# Nanobody variants against a bacterial anti-sigma factor antagonist

Target, a bacterial anti-sigma factor antagonist: MDIKVSISDKVARMSLGGRFDFSAHKEFRDTTEQLLLRDEVSELDVDLAAVNYVDSSALGMLLMLRDKARNARREIRLSRCSPPVRQVLDIANFGKLFRIE

Starting nanobody, numbered sequentially along the chain: QVQLQESGGGLVQPGSSLRLSCAASGFTSNILFMHWVRQAPGKGPEWVSSILWSDGSTNYATSVKGRFSISRDNPSKTLYLQMNSLRPEDSAVYYCAAGVYYDDDDDDTVEEYRGQGTQVTVSS

This is the structural model for those sequences.
């Protein structure tokens, strides 16, 4: 899985690509922790447009990120989900936990 | 080592019911959620239903909503799937899966575990 970051207007966009599973754990954690230390970042946008697969490890990583962002007083959203990925997020009740756009 | 074992599959007629069970063992950390995934021959995996372990909230794929019911027994760490009004298109291998949280020192992770599956066949 690839992670690309761009920051604009206080929003850090994390563009994920490929399979979002446990193999992404270290890169996802390290990237998100670094972004949450930046004072100019007020919101994290997890862009899923290029993600073709998620599993329960990926969902767990998103839950951990949500908790860390809330503790650091930053907003978080999930965006641009493909229909198969959005279906998984919906089945996991992520619509009540995240802004999904 | 965490292990998941499904049971309760079989051959049934359309309109019948089956109850699948998934026994979880070997857990030393917290289950975040468990879910059922099914896979029919020549098709990709399809998430069927999930349950958040902390508050018991559930959801379902549109194709099974109203017919299937997921539930759990926390003391035995057992997951169930009650399948009612079964249709031929429900025929698949059903897998139980779990997302498990590990908070080991400086490194917290979530790992996915999946069982070997149980076959459900609905045919007249």
């Amino acid at each position: 899985m690839d992670i690309k970051v761009s920051i604009s207007d206080k929003v850090a966009r994390m563009s994920l690509g490929g399979r979002f599973d446990f193999s992404a754990h270290k890169e996802f954690r390290d990237t998100t922790e670094q972004l949450l230390l930046r004072d100019e970042v007020s919101e994290l946008d997890v862009d899923l447009a290029a993600v073709n697969y998620v599993d329960s490890s990926a969902l767990g990583m998103l839950l951990m990120l949500r908790d860390k962002a809330r503790n650091a007083r930053r907003e978080i959203r999930l965006s641009r989900c493909s229909p198969p990925v959005r279906q998984v997020l919906d089945i996991a009740n992520f619509g009540k936990l995240f802004r999904i756009e | 080592q965490v292990q998941l074992q499904e049971s309760g599959g079989g051959l049934v007629q359309p309109g019948s019911s089956l109850r699948l069970s998934c026994a979880a063992s070997g857990f030393t950390s917290n289950i975040l959620f468990m879910h059922w995934v099914r896979q029919a021959p020549g098709k990709g995996p399809e998430w069927v239903s999930s349950i958040l372990w902390s508050d018991g909230s559930t959801n379902y794929a549109t194709s099974v909503k109203g017919r299937f019911s997921i539930s759990r027994d926390n003391p035995s760490k057992t997951l169930y799937l009650q399948m009612n009004s079964l249709r031929p298109e429900d025929s698949a291998v059903y897998y139980c899966a779990a997302g498990v949280y590990y908070d080991d020192d400086d490194d917290d992770t979530v790992e996915e575990y999946r069982g070997q599956g149980t076959q459900v066949t609905v045919s007249s």

All structures and binding outcomes described here were computed, and none was measured.

## Round 1

The binder mutations Ser57 to Phe and Asp108 to Pro gave a far lower predicted affinity than the starting design, which remained the template. Binder Ser57 had hydrogen-bonded to target Lys96, while Asp108 had touched target Met64, formed a salt bridge with Lys68 and made a backbone hydrogen bond to His25. The variant could not be placed reliably. Neither new side chain could keep the lysine bonds, and proline may have distorted CDR3.

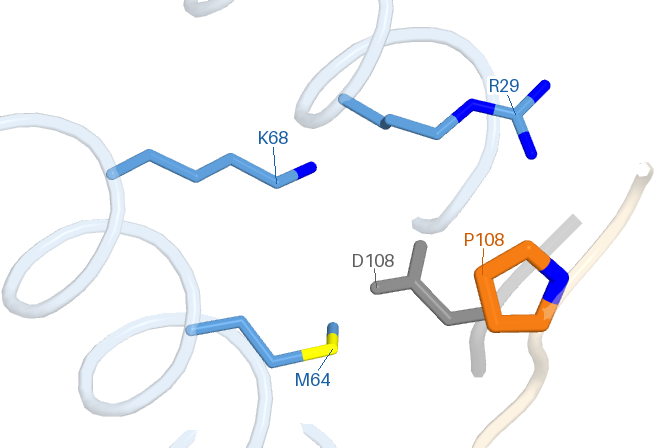
Asp108 to Pro overlaid on the earlier pose, with the old side chain gray, the new one orange, and target Arg29, Met64 and Lys68 blue. Only one of the repeated predictions is pictured each time, with dashes for its possible hydrogen bonds; the description keeps to bonds found in a majority of the models.

## Round 2

With Phe33 to Tyr and Ala98 to Pro, the binder scored far below the template. Phe33 in CDR1 had rested against target Ser56, Leu59, Gly60 and Leu63, whereas Ala98 had only grazed Ser56. No dependable pose emerged. A hydroxyl facing a largely nonpolar patch, or a proline at the base of CDR3, could have been responsible.

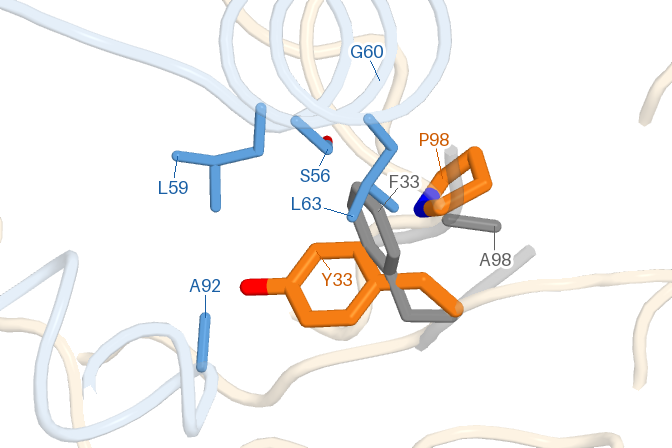
Phe33 to Tyr and Ala98 to Pro overlaid on the earlier pose, near target Ser56, Leu59 and Leu63.

## Round 3

A binder carrying Ser57 to His and Asp107 to Ser was predicted to bind much more weakly than the template. Binder Ser57 had bonded to target Lys96, and Asp107 had hydrogen-bonded to target His25 and formed a salt bridge with Arg29. Losing that charge pair was a plausible cost, but the new pose was uncertain and the two effects could not be separated.

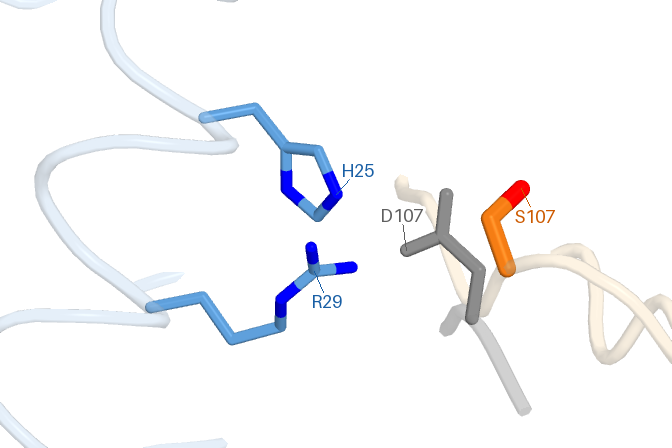
Asp107 to Ser overlaid on the earlier pose, beside target His25 and Arg29.

## Round 4

Phe33 to Leu and Ser50 to Leu raised predicted affinity, and both entered the template. In CDR2, Ser50 had touched target Ile91 and hydrogen-bonded to its backbone; Leu50 instead packed against Ile91 and Ala92. Leu33 gave up the ring's packing and only brushed target Ser56.

Elsewhere, binder Pro45 met target Tyr53, and binder Trp47 and Asn59 gained hydrogen bonds to the backbones of target Val54 and Ile91, respectively. Binder Asp55 and Ser57 lost their bonds to target Lys96, as did Thr58 to target Asn93. Aliphatic packing around Ile91 may have outweighed these losses, although neither mutation was tested alone.

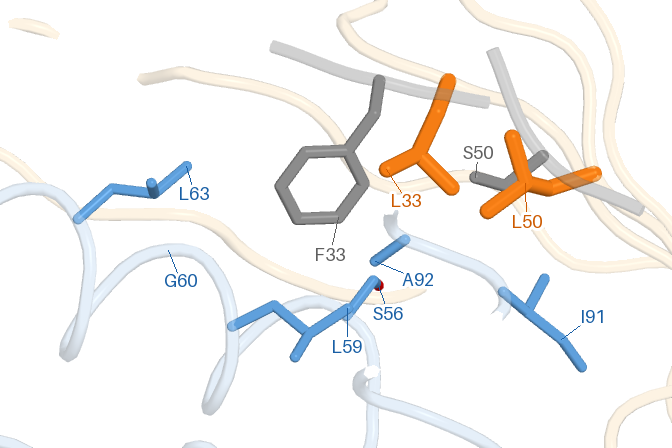
Phe33 to Leu and Ser50 to Leu, with target Ser56, Leu59, Ile91 and Ala92.

## Round 5

The combination of Leu50 to Arg and Thr109 to Asp scored far below the new template. Leu50 had lain against target Ile91 and Ala92, and Thr109 against target Phe22 and His25. The variant's placement was unreliable, but burying charges at these largely nonpolar contacts would probably have been costly.

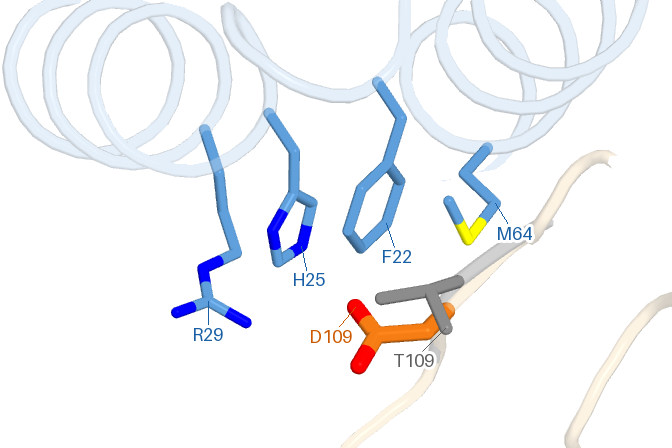
Thr109 to Asp, with target Phe22, His25, Arg29 and Met64.

## Round 6

Predicted affinity fell sharply with Glu111 to Phe and Glu112 to Met. Glu111 had packed against target Phe22, and Glu112 had hydrogen-bonded to both the side chain and backbone of target Ser56. No trustworthy pose was obtained. Methionine removed a negative charge close to target Asp55, but any relief was possibly outweighed by the loss of those bonds.

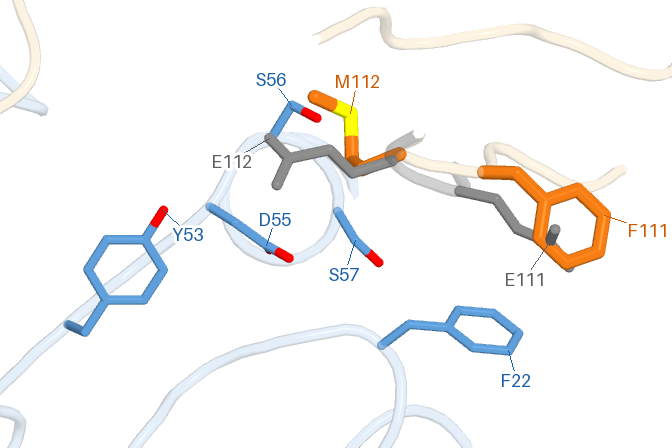
Glu111 to Phe and Glu112 to Met overlaid on the earlier pose, near target Phe22, Asp55 and Ser56.

## Round 7

With Asp108 to Val and Thr109 to Tyr, the binder was predicted to bind more tightly, and it became the template. The partners were unchanged: position 108 met target Met64, and position 109 met target Phe22 and His25. Binder Glu112 gained a backbone hydrogen bond to target Ser57. Valine plausibly suited methionine better than a carboxylate did, and tyrosine offered the two target rings a broader surface, though either mutation could have produced the gain.

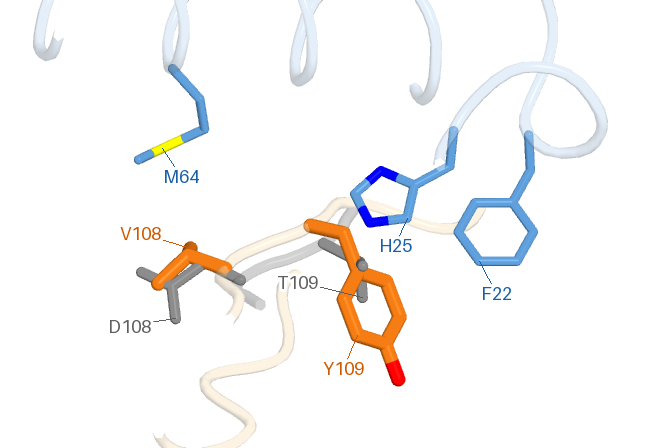
Asp108 to Val and Thr109 to Tyr, with target Phe22, His25 and Met64.

## Round 8

Gly99 to Asp with Tyr109 to Gln scored far below the template. Gly99 had made only glancing contact with target Ser56, while Tyr109 had lain against target Phe22 and His25. The resulting pose was doubtful. An added carboxylate may have crowded the region near target Asp55, and glutamine may have packed less well than a ring.

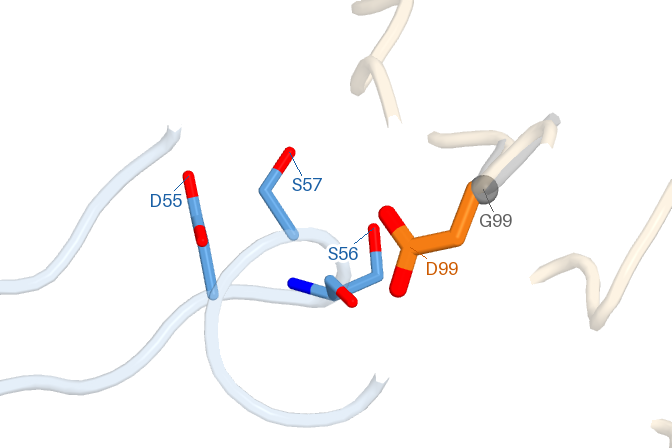
Gly99 to Asp overlaid on the earlier pose, near target Asp55, Ser56 and Ser57.

## Round 9

Much weaker binding was predicted for Asp107 to His with Val110 to His. Asp107 had engaged target His25 and Arg29. Val110 had packed against target Ser57 and Gly60 and made a backbone hydrogen bond to that serine. The new contacts were uncertain, but the salt bridge was presumably lost, and an imidazole may have fitted poorly so close to the target helix.

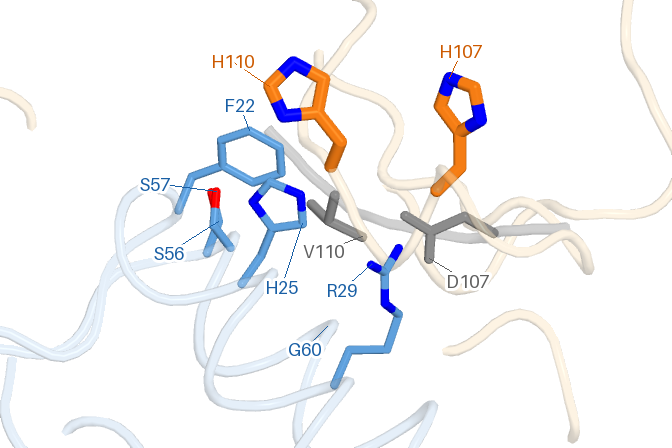
Asp107 to His and Val110 to His, with target His25, Arg29, Ser57 and Gly60.

## Round 10

Leu33 to Phe and Leu50 to Ser, which restored two starting residues, lowered predicted affinity greatly. Leu33 had scarcely reached target Ser56, whereas Leu50 had packed against target Ile91 and Ala92. The variant had no reliable pose. The result agreed with round 4, showing that the leucine pair was also favored alongside the altered CDR3.

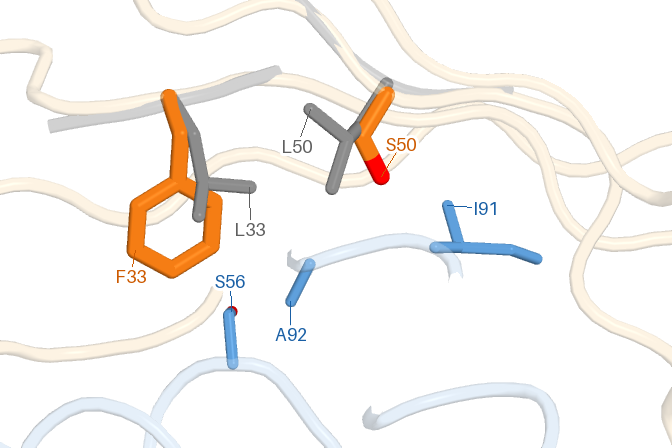
Leu33 to Phe and Leu50 to Ser overlaid on the earlier pose, near target Ser56, Ile91 and Ala92.

## Round 11

The variant with Asp107 to Leu and Tyr109 to Arg was predicted to bind far more weakly than the template. Leu107 made no consistent contact, forfeiting the bonds to target His25 and Arg29. Arg109 still met target Phe22 and His25, but its positive charge may have been unfavorable on a surface that included Arg29.

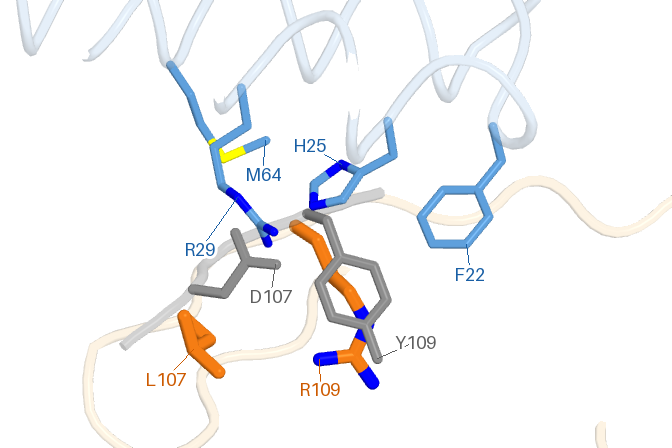
Asp107 to Leu and Tyr109 to Arg, with target Phe22, His25 and Arg29.

## Round 12

Ala98 to Leu and Val110 to Ile together scored far below the template. Position 98 lost its faint contact with target Ser56. Ile110 kept valine's backbone hydrogen bond and its packing against target Ser57 and Gly60, and also reached Ser56. These contacts did not explain so large a drop, although extra bulk at either position may have strained the loop.

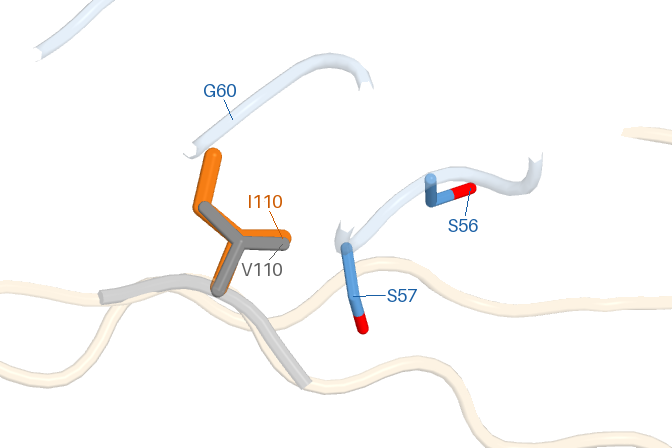
Val110 to Ile, with target Ser56, Ser57 and Gly60.

## Round 13

After His35 to Asn and Tyr109 to Gly, predicted affinity was lower than the template's. Position 35 lost a marginal contact with target Ser56. Where tyrosine had packed against target Phe22 and His25, glycine only skimmed His25 and Met64. Binder Asp107 and Glu112 also lost packing against target Arg29 and Ser56, respectively. New contacts from binder Tyr102 to target Phe22 and from binder Leu33 to target Ser56 may have partly compensated.

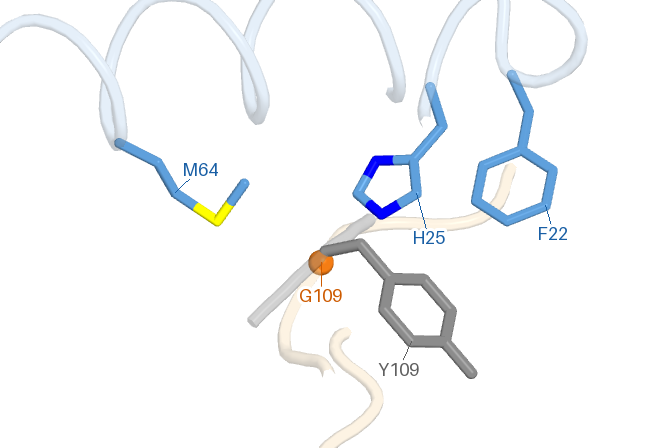
Tyr109 to Gly, with target Phe22, His25 and Met64.

## Round 14

Asn59 to Leu and Val108 to Thr left the binder with a far lower predicted affinity. Binder Leu59 packed against target Gln87, Val88 and Ile91 but lacked asparagine's hydrogen bond to the Ile91 backbone. Thr108 still touched target Met64. Binder Asp107 lost packing against target His25 and Arg29, as did Glu112 against target Ser56. The missing hydrogen bond or a looser CDR3 may have cost more than leucine's wider contact supplied.

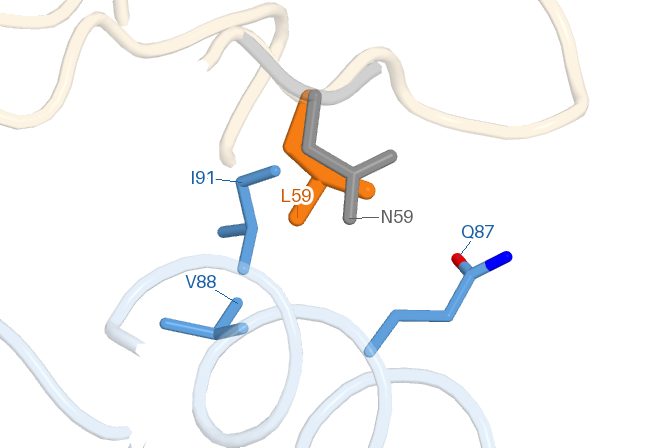
Asn59 to Leu, with the old binder overlaid on the new pose, near target Gln87, Val88 and Ile91.

## Round 15

Leu50 to Tyr paired with Glu112 to Tyr scored far below the template. Leu50 had contacted target Ile91 and Ala92, and Glu112 had hydrogen-bonded to target Ser56 and, through its backbone, Ser57. The variant could not be positioned with confidence. Either ring may have been too bulky, and tyrosine was unlikely to reproduce the glutamate's bonds.

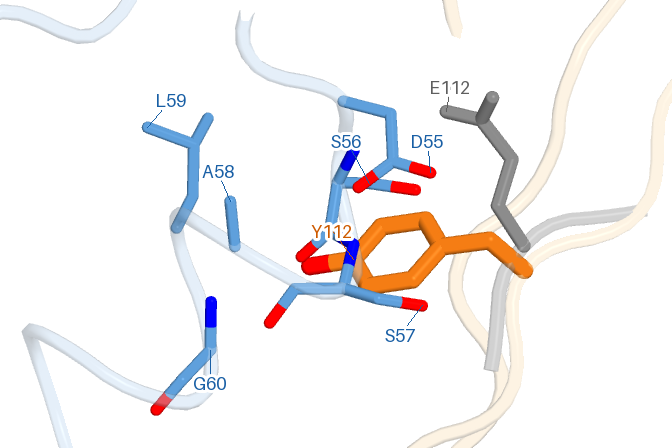
Glu112 to Tyr overlaid on the earlier pose, near target Asp55, Ser56 and Ser57.

## Round 16

With Tyr109 to Ile and Glu111 to Tyr, predicted affinity was essentially unchanged, and the template was retained. Ile109 kept the packing against target Phe22 and His25, and Tyr111 kept that against Phe22. Binder Asp107 gained a salt bridge with target Lys68 but lost its hydrogen bond to His25 and its packing against His25 and Arg29. An aromatic ring at position 109 thus appeared dispensable, at least alongside Tyr111.

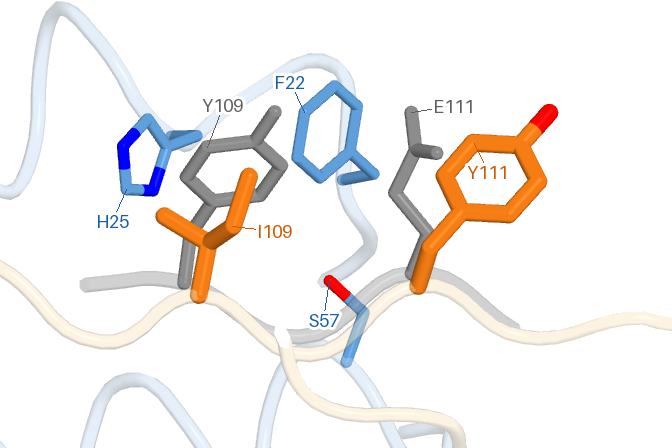
Tyr109 to Ile and Glu111 to Tyr, with target Phe22, His25 and Ser57.

## Final design and target preferences

The best design was the round 7 template, carrying Phe33 to Leu, Ser50 to Leu, Asp108 to Val and Thr109 to Tyr. It was predicted to bind far more tightly than the start, and its interface was modelled with moderate confidence.

Final sequence: QVQLQESGGGLVQPGSSLRLSCAASGFTSNILLMHWVRQAPGKGPEWVSLILWSDGSTNYATSVKGRFSISRDNPSKTLYLQMNSLRPEDSAVYYCAAGVYYDDDDDVYVEEYRGQGTQVTVSS

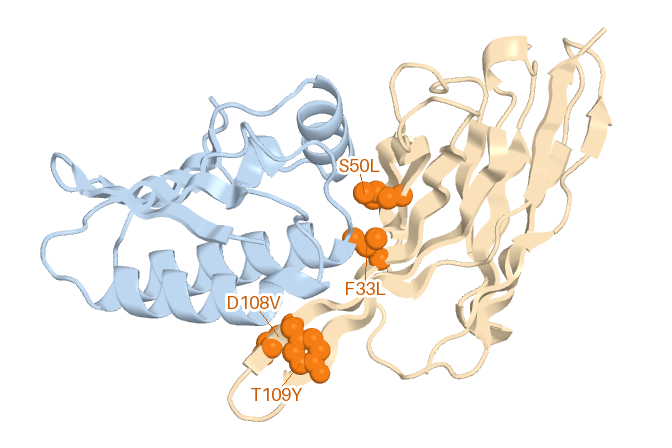
The final complex, with the target pale blue, the binder pale orange and the side chains that differ from the start as orange spheres.

The predictions favored nonpolar packing supported by specific polar bonds, although paired mutations left each positional preference an inference. Around target Ile91, they favored leucine at binder position 50, together with Leu33, and a hydrogen-bonding asparagine at 59. Framework Pro45 and Trp47, never varied, packed against target Tyr53.

In CDR3, they favored aspartate at 107 for target His25 and Arg29, a small hydrophobe at 108 for target Met64, and a sizeable hydrophobic or aromatic residue at 109 for target Phe22 and His25. Compact valine at 110 suited target Ser57 and Gly60, and glutamate at 112 suited target Ser56 despite the neighboring negative charge. Position 111 met target Phe22 as either glutamate or tyrosine.

The predictions disfavored variants with charge at binder positions 50 or 109, proline at 98 or 108, or added bulk at 98, 99 or 110, as well as those that replaced the polar side chains of Asn59, Asp107 or Glu112.